# Mutations in a minibinder against RsfS

The target was the ribosomal silencing factor RsfS from Bacteroidota.

Target sequence: MIKNRNFENQLIVDAVVDSMKSKKAKNIVVMDFGRMRQMVCDYFVICQAANTPQAEAIADSIIYNLRHTPGLHPIGIEGRQNAEWILLDYGSVVVHVFQEKARQFYRIEDLWADAEFTHVAETD

Starting binder sequence: MSEKVEKELERLKPILIMMMKAIVKRFLYRLKKVIDDDDDDDDDDDDDDDDDVEEDISRAFPEFVFEISPLLYLVYEREKEIRKRQ

Folding the sequences together gives this model.
Amino acid sequence: MIKNRNFENQLIVDAVVDSMKSKKAKNIVVMDFGRMRQMVCDYFVICQAANTPQAEAIADSIIYNLRHTPGLHPIGIEGRQNAEWILLDYGSVVVHVFQEKARQFYRIEDLWADAEFTHVAETD
Amino acid sequence: MSEKVEKELERLKPILIMMMKAIVKRFLYRLKKVIDDDDDDDDDDDDDDDDDVEEDISRAFPEFVFEISPLLYLVYEREKEIRKRQ
């Protein structure tokens, strides 16, 4: 039997990752918090953009695609104006789009190193 | 030692602020959802009473506290760890 709740989250994660790939995002990482307690969400999906226009394009692609499939709107968006670190909150899945300098500086993955990490293969 | 603490807090502070902004928006979203549902004047056997609205409102704050606590604990543990090395 399929795990229904994890199935819905996996659909969201897959759609986010596909949207990131379509805009050539780099270093895509999925952090699964399912074994951890007291987390704000079930997944982080993190990627890297080379510059502000690409960061905005990645975020816009995610918002557009998730609106169509599976029909979701973000609860909140942070950091979109300067686009150094854009956060898209979909509840069970939180998306982070960093420019390279911001990703290297904040290193947010290190704060939750006990999560289960999946490093998504990059596309050329 | 206090220099290392200050550098770590300089990194953690913007992270905490970003995450707090997102969690605050979740809290406000949950409150707005409750208020908008209460303002619905559809009378199709909807016997909405104060108990349901009050219960939803009373859940929003504990959920906010639960969501922000791991971030505050993270900052606390990092500060405590550095202070012990002094």
């Amino acid at each position: 039997m399929i795990k229904n709740r994890n199935f819905e989250n996996q659909l969201i994660v897959d759609a986010v990752v596909d949207s990131m790939k379509s805009k050539k995002a780099k270093n895509i990482v999925v952090m699964d918090f399912g074994r951890m307690r007291q987390m704000v969400c079930d997944y982080f999906v993190i990627c890297q953009a080379a510059n502000t226009p690409q960061a905005e394009a990645i975020a816009d692609s995610i918002i557009y695609n998730l609106r169509h499939t599976p029909g979701l709107h973000p609860i909140g968006i942070e950091g979109r104006q300067n686009a150094e670190w854009i956060l898209l909150d979909y509840g069970s899945v939180v998306v982070h789009v960093f420019q390279e300098k911001a990703r290297q500086f904040y290193r947010i993955e290190d704060l939750w190193a006990d999560a289960e990490f999946t490093h998504v293969a990059e596309t050329d | 030692m206090s220099e290392k603490v200050e550098k770590e807090l300089e990194r953690l502070k913007p992270i905490l602020i970003m995450m707090m902004k997102a969690i605050v928006k979740r809290f406000l979203y949950r409150l707005k959802k409750v208020i908008d549902d209460d303002d619905d004047d559809d009378d199709d056997d909807d016997d909405d009473d104060d108990d349901d609205v009050e219960e939803d409102i009373s859940r929003a704050f504990p959920e906010f506290v639960f969501e922000i606590s791991p971030l505050l604990y993270l900052v606390y543990e990092r500060e405590k760890e550095i202070r012990k090395r002094q």

Nothing here was measured: every structure and binding effect is a computational prediction.

## Aspartate in place of Lys13

Modelled with the target, the design with aspartate in place of Lys13 was seemingly a much weaker binder. No reliable complex emerged. Lys13, in the binder's first helix, had made no lasting contact with the target, so the contacts do not explain the loss.

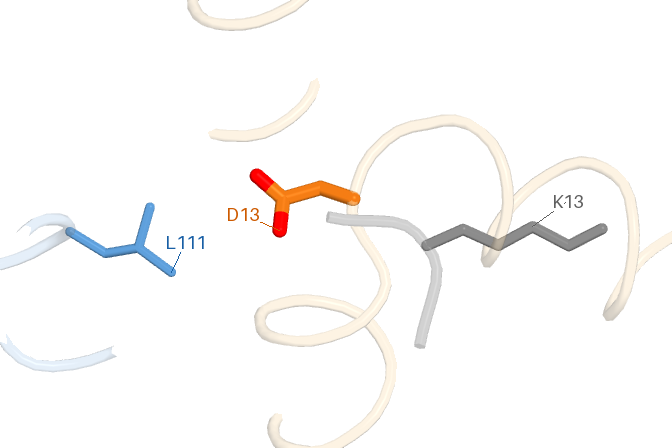
Aspartate in place of Lys13, laid onto the earlier pose near target Leu111, with the old side chain gray, the new one orange and target residues blue. In every panel, a dashed line is a polar contact in that particular model; some don't hold up in repeat predictions, and the text doesn't count them.

## Histidine in place of Arg26, valine in place of Phe66

With histidine in place of Arg26 and valine in place of Phe66, predicted binding fell sharply. The binder could no longer be placed with confidence. Arg26, in the first helix, had hydrogen-bonded to the backbone of target Val40 and Gly91 and formed a salt bridge with Asp89. Phe66, in the second helix, had rested against target Gln38. Histidine, shorter and mostly uncharged, probably could not sustain arginine's network, although the two mutations were not separated.

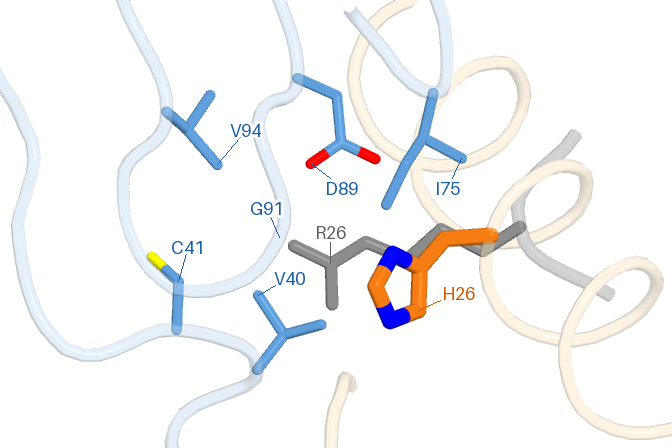
Histidine in place of Arg26, with target Val40, Asp89 and Gly91.

## Leucine in place of Phe66, serine in place of Leu74

When leucine replaced Phe66 and serine replaced Leu74, binding was expected to stay about level. Leu66 lost the contact with target Gln38. Further along the second helix, Ser74 traded a glancing contact with target Leu111 for a hydrogen bond to Trp112, and binder Glu8 gained a salt bridge with target Arg107. Gains and losses may have cancelled, and the starting design was kept.

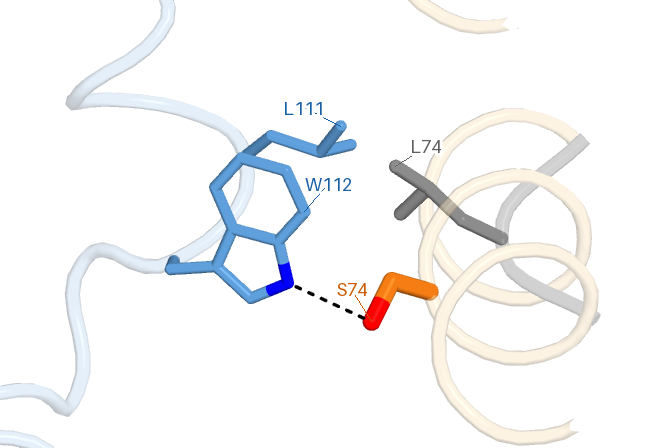
Serine in place of Leu74, with target Leu111 and Trp112.

## Alanine in place of Ile15

The design with alanine in place of Ile15 appeared to bind far more weakly in the model. Its position on the target became uncertain. From the first helix, Ile15 had nestled among target Trp85, Tyr106, Ile108 and Leu111. Alanine's lone methyl group would presumably leave that hydrophobic pocket largely empty.

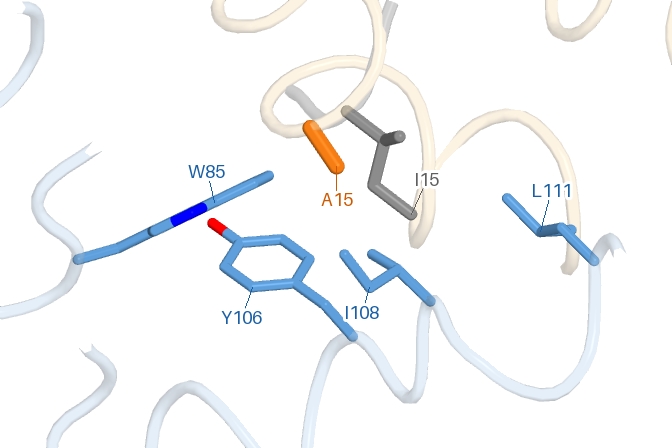
Alanine in place of Ile15, with target Trp85, Tyr106, Ile108 and Leu111.

## Glutamate in place of Arg26, valine in place of Arg78

Putting glutamate in place of Arg26 and valine in place of Arg78 sent predicted binding steeply down. No dependable binding mode remained. Binder Arg78, in the second helix, had no persistent target contact, so position 26 was the likelier cause. Glutamate cannot donate arginine's hydrogen bonds, and it would bring a negative charge toward target Asp89.

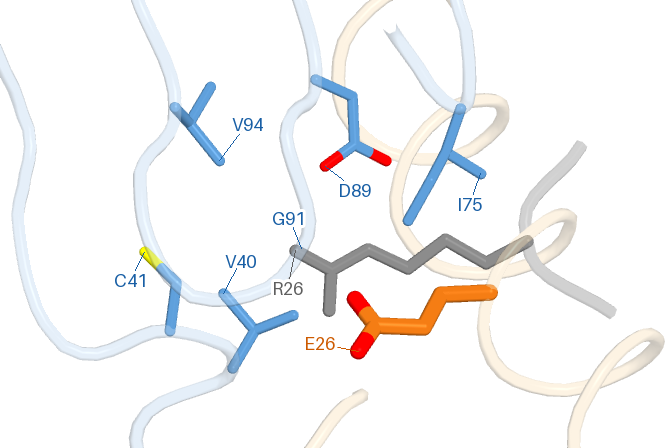
Glutamate in place of Arg26, with target Val40, Asp89 and Gly91.

## Glutamine in place of Leu74, methionine in place of Arg85

With glutamine in place of Leu74 and methionine in place of Arg85, binding was predicted to stay flat. Gln74 hydrogen-bonded to the backbone of target Leu111 and lay against Trp112, while binder position 85 stayed out of contact. Binder Arg78 reached target Leu111 and the Asp110 backbone, and the Glu8 salt bridge reappeared. These additions brought no evident benefit, so the starting design remained the best so far.

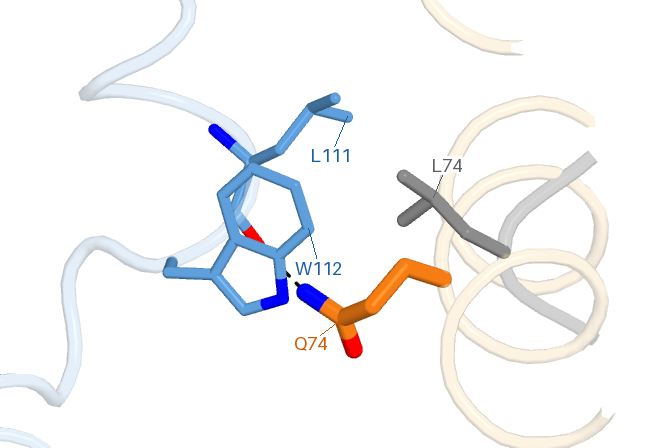
Glutamine in place of Leu74, with target Leu111 and Trp112.

## Alanine in place of Pro70 and Lys84

Modelled in complex, the design with alanine in place of both Pro70 and Lys84 was seemingly a much stronger binder. Ala70 only grazed target Gln38, which the proline had leaned against, and binder position 84 made no steady contact before or after. Elsewhere, binder Leu74 met target Trp112, binder Arg78 met Leu111, and Glu8 paired with target Arg107.

Proline lacks the amide hydrogen that a helix uses, so removing it may have let the second helix settle better, though neither mutation was tested alone. This became the best design so far, and both alanines were carried forward.

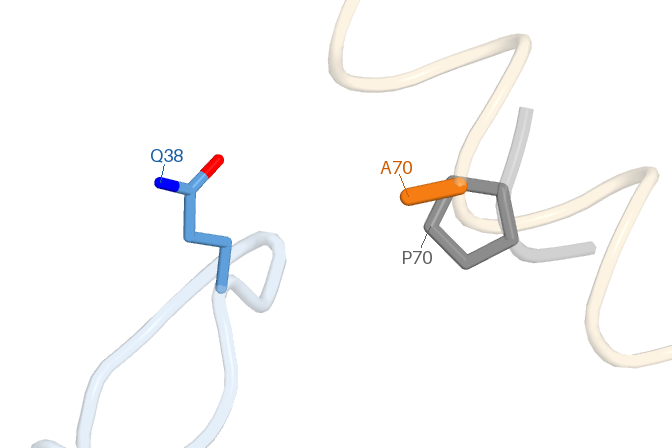
Alanine in place of Pro70, with target Gln38.

## Arginine in place of Lys21

Making the mutation to arginine in place of Lys21 left predicted binding about where it was. Both long, positive side chains lay against target Glu78 from the first helix, apparently doing the same job. Lysine was retained.

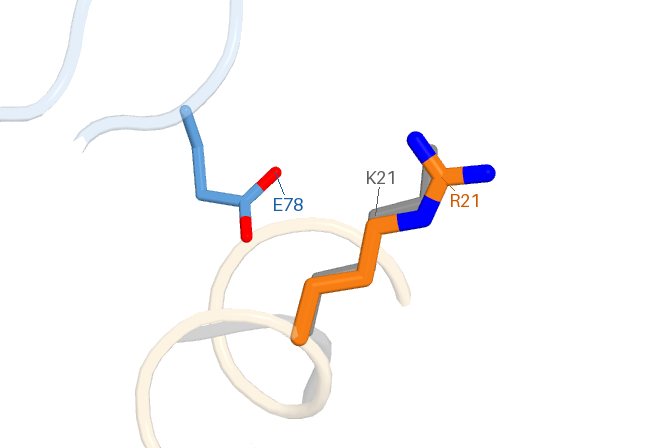
Arginine in place of Lys21, with target Glu78.

## Valine in place of Met18, histidine in place of Leu71

When valine replaced Met18 and histidine replaced Leu71, binding was expected to drop greatly. The model gave no trustworthy complex. Met18 had stretched from the first helix to target Glu78 and Trp85, whereas Leu71, in the second, had merely brushed Trp112. Valine may be too short to reach the target's strands, but the histidine could also have contributed.

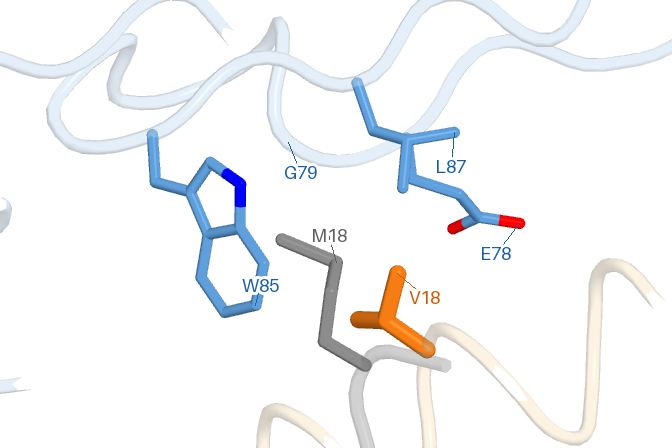
Valine in place of Met18, with target Glu78, Trp85 and Leu87.

## Glycine in place of Pro14

The design with glycine in place of Pro14 came out of the modelling as an apparently stronger binder. Proline had pressed against target Tyr106, while glycine only skimmed Tyr106 and Trp85. Binder Arg11 gained a hydrogen bond to the backbone of target Arg107, and Arg26 lost its close packing against target Asp89 but kept the salt bridge. Removing the ring perhaps let the first helix seat more comfortably. Gly14 joined the two alanines in the best design so far.

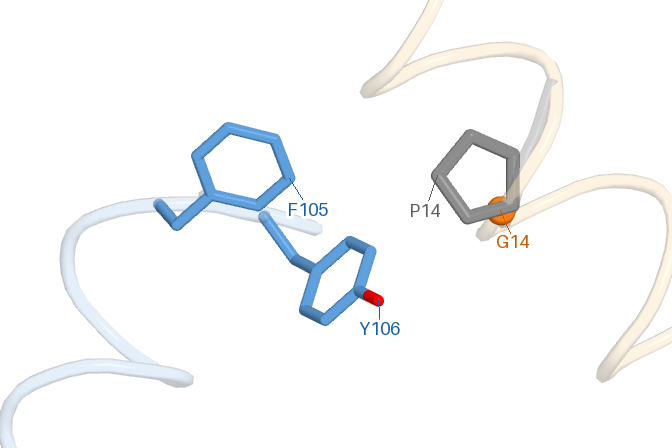
Glycine in place of Pro14, with target Phe105 and Tyr106.

## Arginine in place of Glu10

With arginine in place of Glu10, predicted binding stayed put. Either residue, early in the first helix, made only marginal contact with target Phe105, which may be why reversing the charge mattered so little. The mutation was not kept.

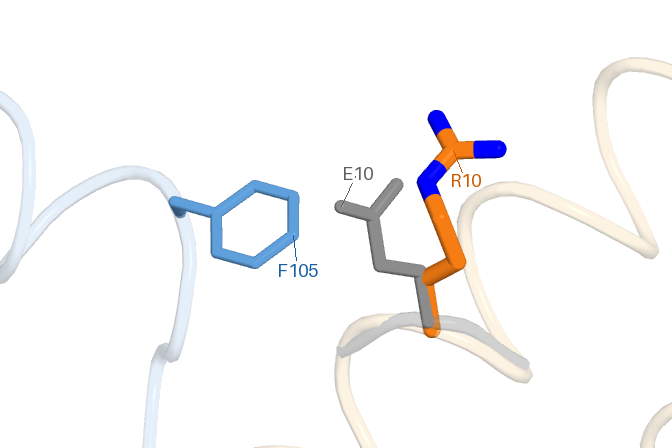
Arginine in place of Glu10, with target Phe105.

## Lysine in place of Glu8, isoleucine in place of Ala22

Once lysine replaced Glu8 and isoleucine replaced Ala22, binding was predicted to go down. Lys8 lost the salt bridge to target Arg107. Ile22 kept alanine's contact with target Leu87 and also reached Asp89. Binder Ile23 moved onto target Val40, but Arg11 lost its packing against target Arg107, and Arg26 against Ile75. The lost charge pair, crowding at position 22, or both could have been responsible.

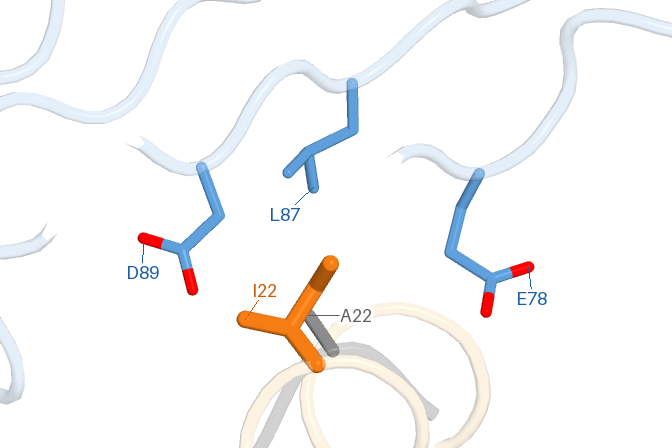
Isoleucine in place of Ala22, with target Glu78, Leu87 and Asp89.

## Leucine in place of Ile23 and Lys25

In the modelled complex, the design with leucine in place of both Ile23 and Lys25 was seemingly no different as a binder. Leu23 sat more firmly on target Val40. Leu25 gave up lysine's salt bridge to target Glu78 and hydrogen bond to the Ile77 backbone, lying against Gly76 and Glu78 instead. Nonpolar contact along the first helix may have offset the polar losses. Neither leucine was carried forward.

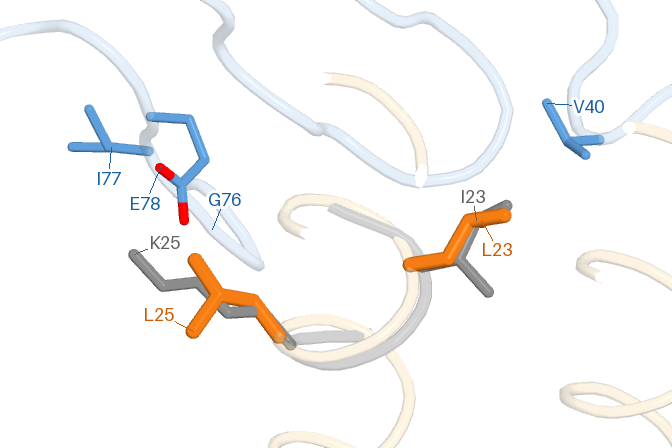
Leucine in place of Ile23 and Lys25, with target Val40, Gly76, Ile77 and Glu78.

## Alanine in place of Glu10, histidine in place of Arg78

Putting alanine in place of Glu10 and histidine in place of Arg78 left predicted binding essentially unchanged. Ala10, like glutamate, hardly met target Phe105. His78 preserved the contact with target Leu111 and added a hydrogen bond to its backbone, without apparent benefit. The best design so far stood.

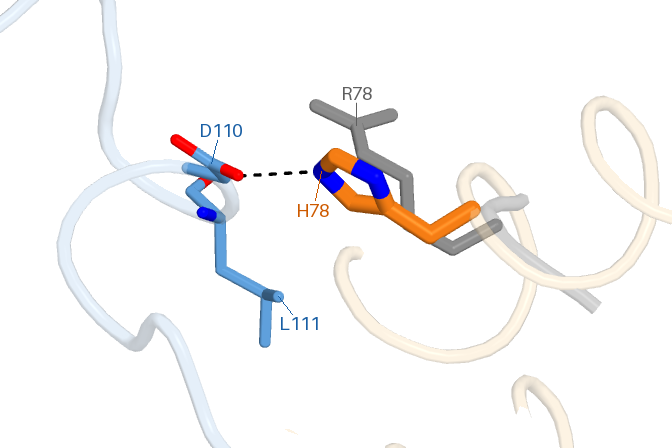
Histidine in place of Arg78, with target Asp110 and Leu111.

## Methionine in place of Leu12, alanine in place of Met18

When methionine replaced Leu12 and alanine replaced Met18, binding was expected to fall a long way. The complex could not be modelled reliably. In the first helix, Leu12 had touched target Leu111, and Met18 had covered Glu78, Trp85 and Leu87. Both designs that shortened Met18 fared badly, suggesting that its reach mattered, although each carried another mutation.

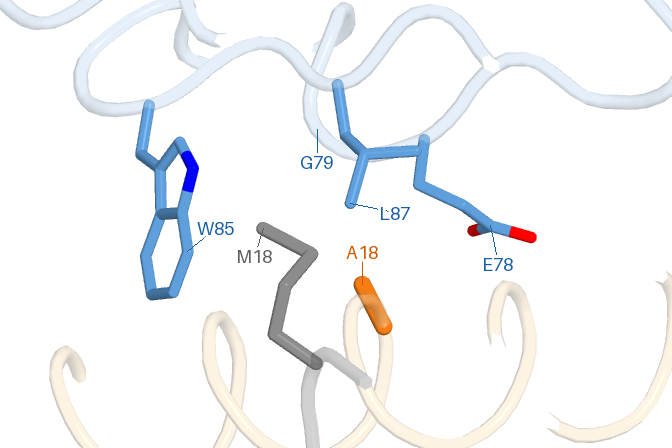
Alanine in place of Met18, with target Glu78, Trp85 and Leu87.

## Phenylalanine in place of Leu71

Modelled with the target, the design with phenylalanine in place of Leu71 looked like a weaker binder. The ring made fuller contact with target Trp112 than leucine had, but binder Leu74 lost its hold on target Leu111. The added bulk may have nudged the second helix out of position.

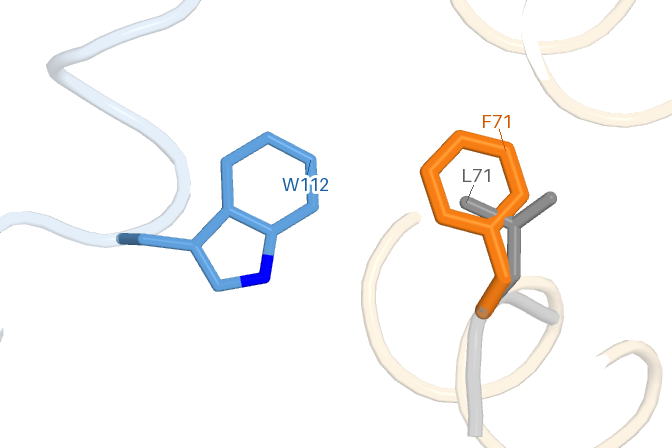
Phenylalanine in place of Leu71, with target Trp112.

## Aspartate in place of Arg11, glutamine in place of Arg26

With aspartate in place of Arg11 and glutamine in place of Arg26, predicted binding plunged. No convincing placement survived. Arg11 had lain along target Phe105, Tyr106 and Arg107, hydrogen-bonding to the backbone of the latter pair despite the like charge of Arg107. Aspartate has neither that length nor those donor groups. Glutamine could not preserve Arg26's salt bridge with target Asp89. Either loss might have been enough.

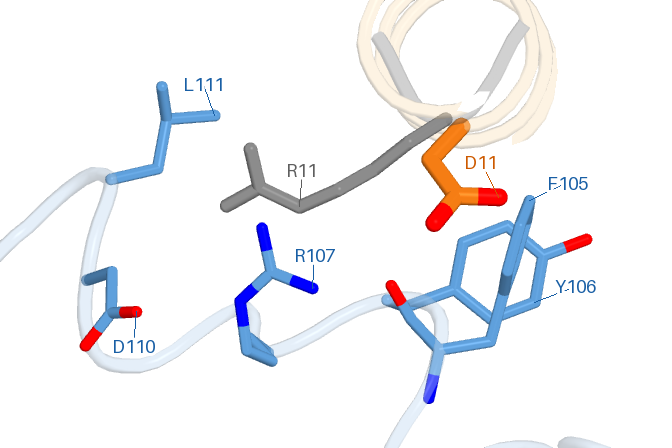
Aspartate in place of Arg11, laid onto the earlier pose, with target Phe105, Tyr106 and Arg107.

## Glutamine in place of Pro62, arginine in place of Leu74

When glutamine replaced Pro62 and arginine replaced Leu74, binding was predicted to go up. Arg74 kept leucine's contacts with target Leu111 and Trp112, adding a hydrogen bond to the Leu111 backbone and a salt bridge with Asp114. Binder Met19 also reached target Phe44, and Leu71 settled against Trp112.

Serine and glutamine at position 74 had made hydrogen bonds without a predicted gain, in earlier backgrounds, so arginine's reach and charge may have been the difference. Position 62 made no steady contact either way, but removing another proline from the second helix could also have helped. Both mutations were kept.

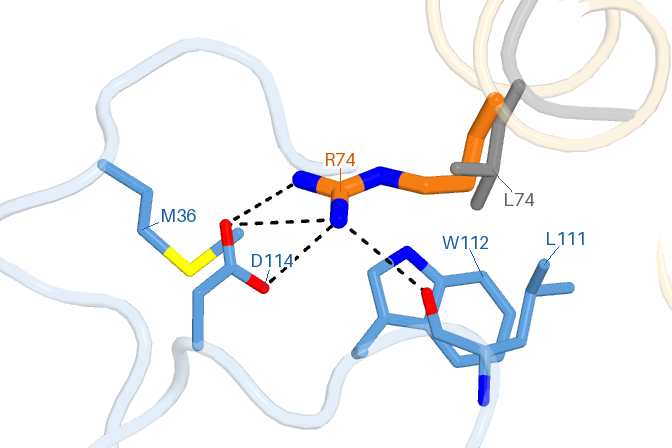
Arginine in place of Leu74, with target Leu111, Trp112 and Asp114.

## What this target wants from a binder

That last design was the best overall, carrying Gly14, Gln62, Ala70, Arg74 and Ala84. It had a confidently modelled interface and was predicted to bind far better than the starting design.

Final binder sequence: MSEKVEKELERLKGILIMMMKAIVKRFLYRLKKVIDDDDDDDDDDDDDDDDDVEEDISRAFQEFVFEISALLYRVYEREKEIRARQ

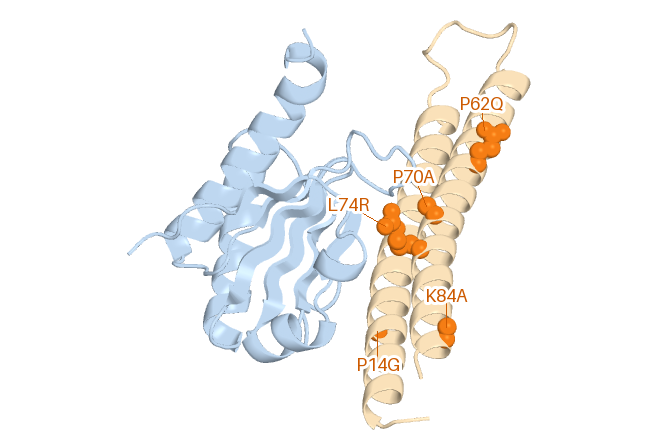
The final complex, with the target pale blue, the binder pale orange and the side chains that differ from the start as orange spheres.

The predictions favored a first helix with a hydrophobic centre: Ile15 filling the pocket of target Trp85, Tyr106, Ile108 and Leu111, and a long side chain such as Met18 beside Trp85. On either side they favored arginines, with Arg11 bonding to the target backbone at Tyr106 and Arg107, and Arg26 engaging target Val40, Gly91 and Asp89. Only Ile15 among these was tested alone. On the second helix, the best design had leucine at 71 against target Trp112 and arginine at 74 reaching Asp114.

Every design that removed a helical proline improved in the predictions, while binder positions 10, 21, 23 and 25 tolerated the replacements tried. The predictions argued against shrinking Ile15 or Met18, replacing Arg26, and putting aspartate at 13 or phenylalanine at 71. Less certainly, they disfavored aspartate at 11, and lysine at 8 combined with isoleucine at 22. Extra contacts alone did not guarantee better predicted binding.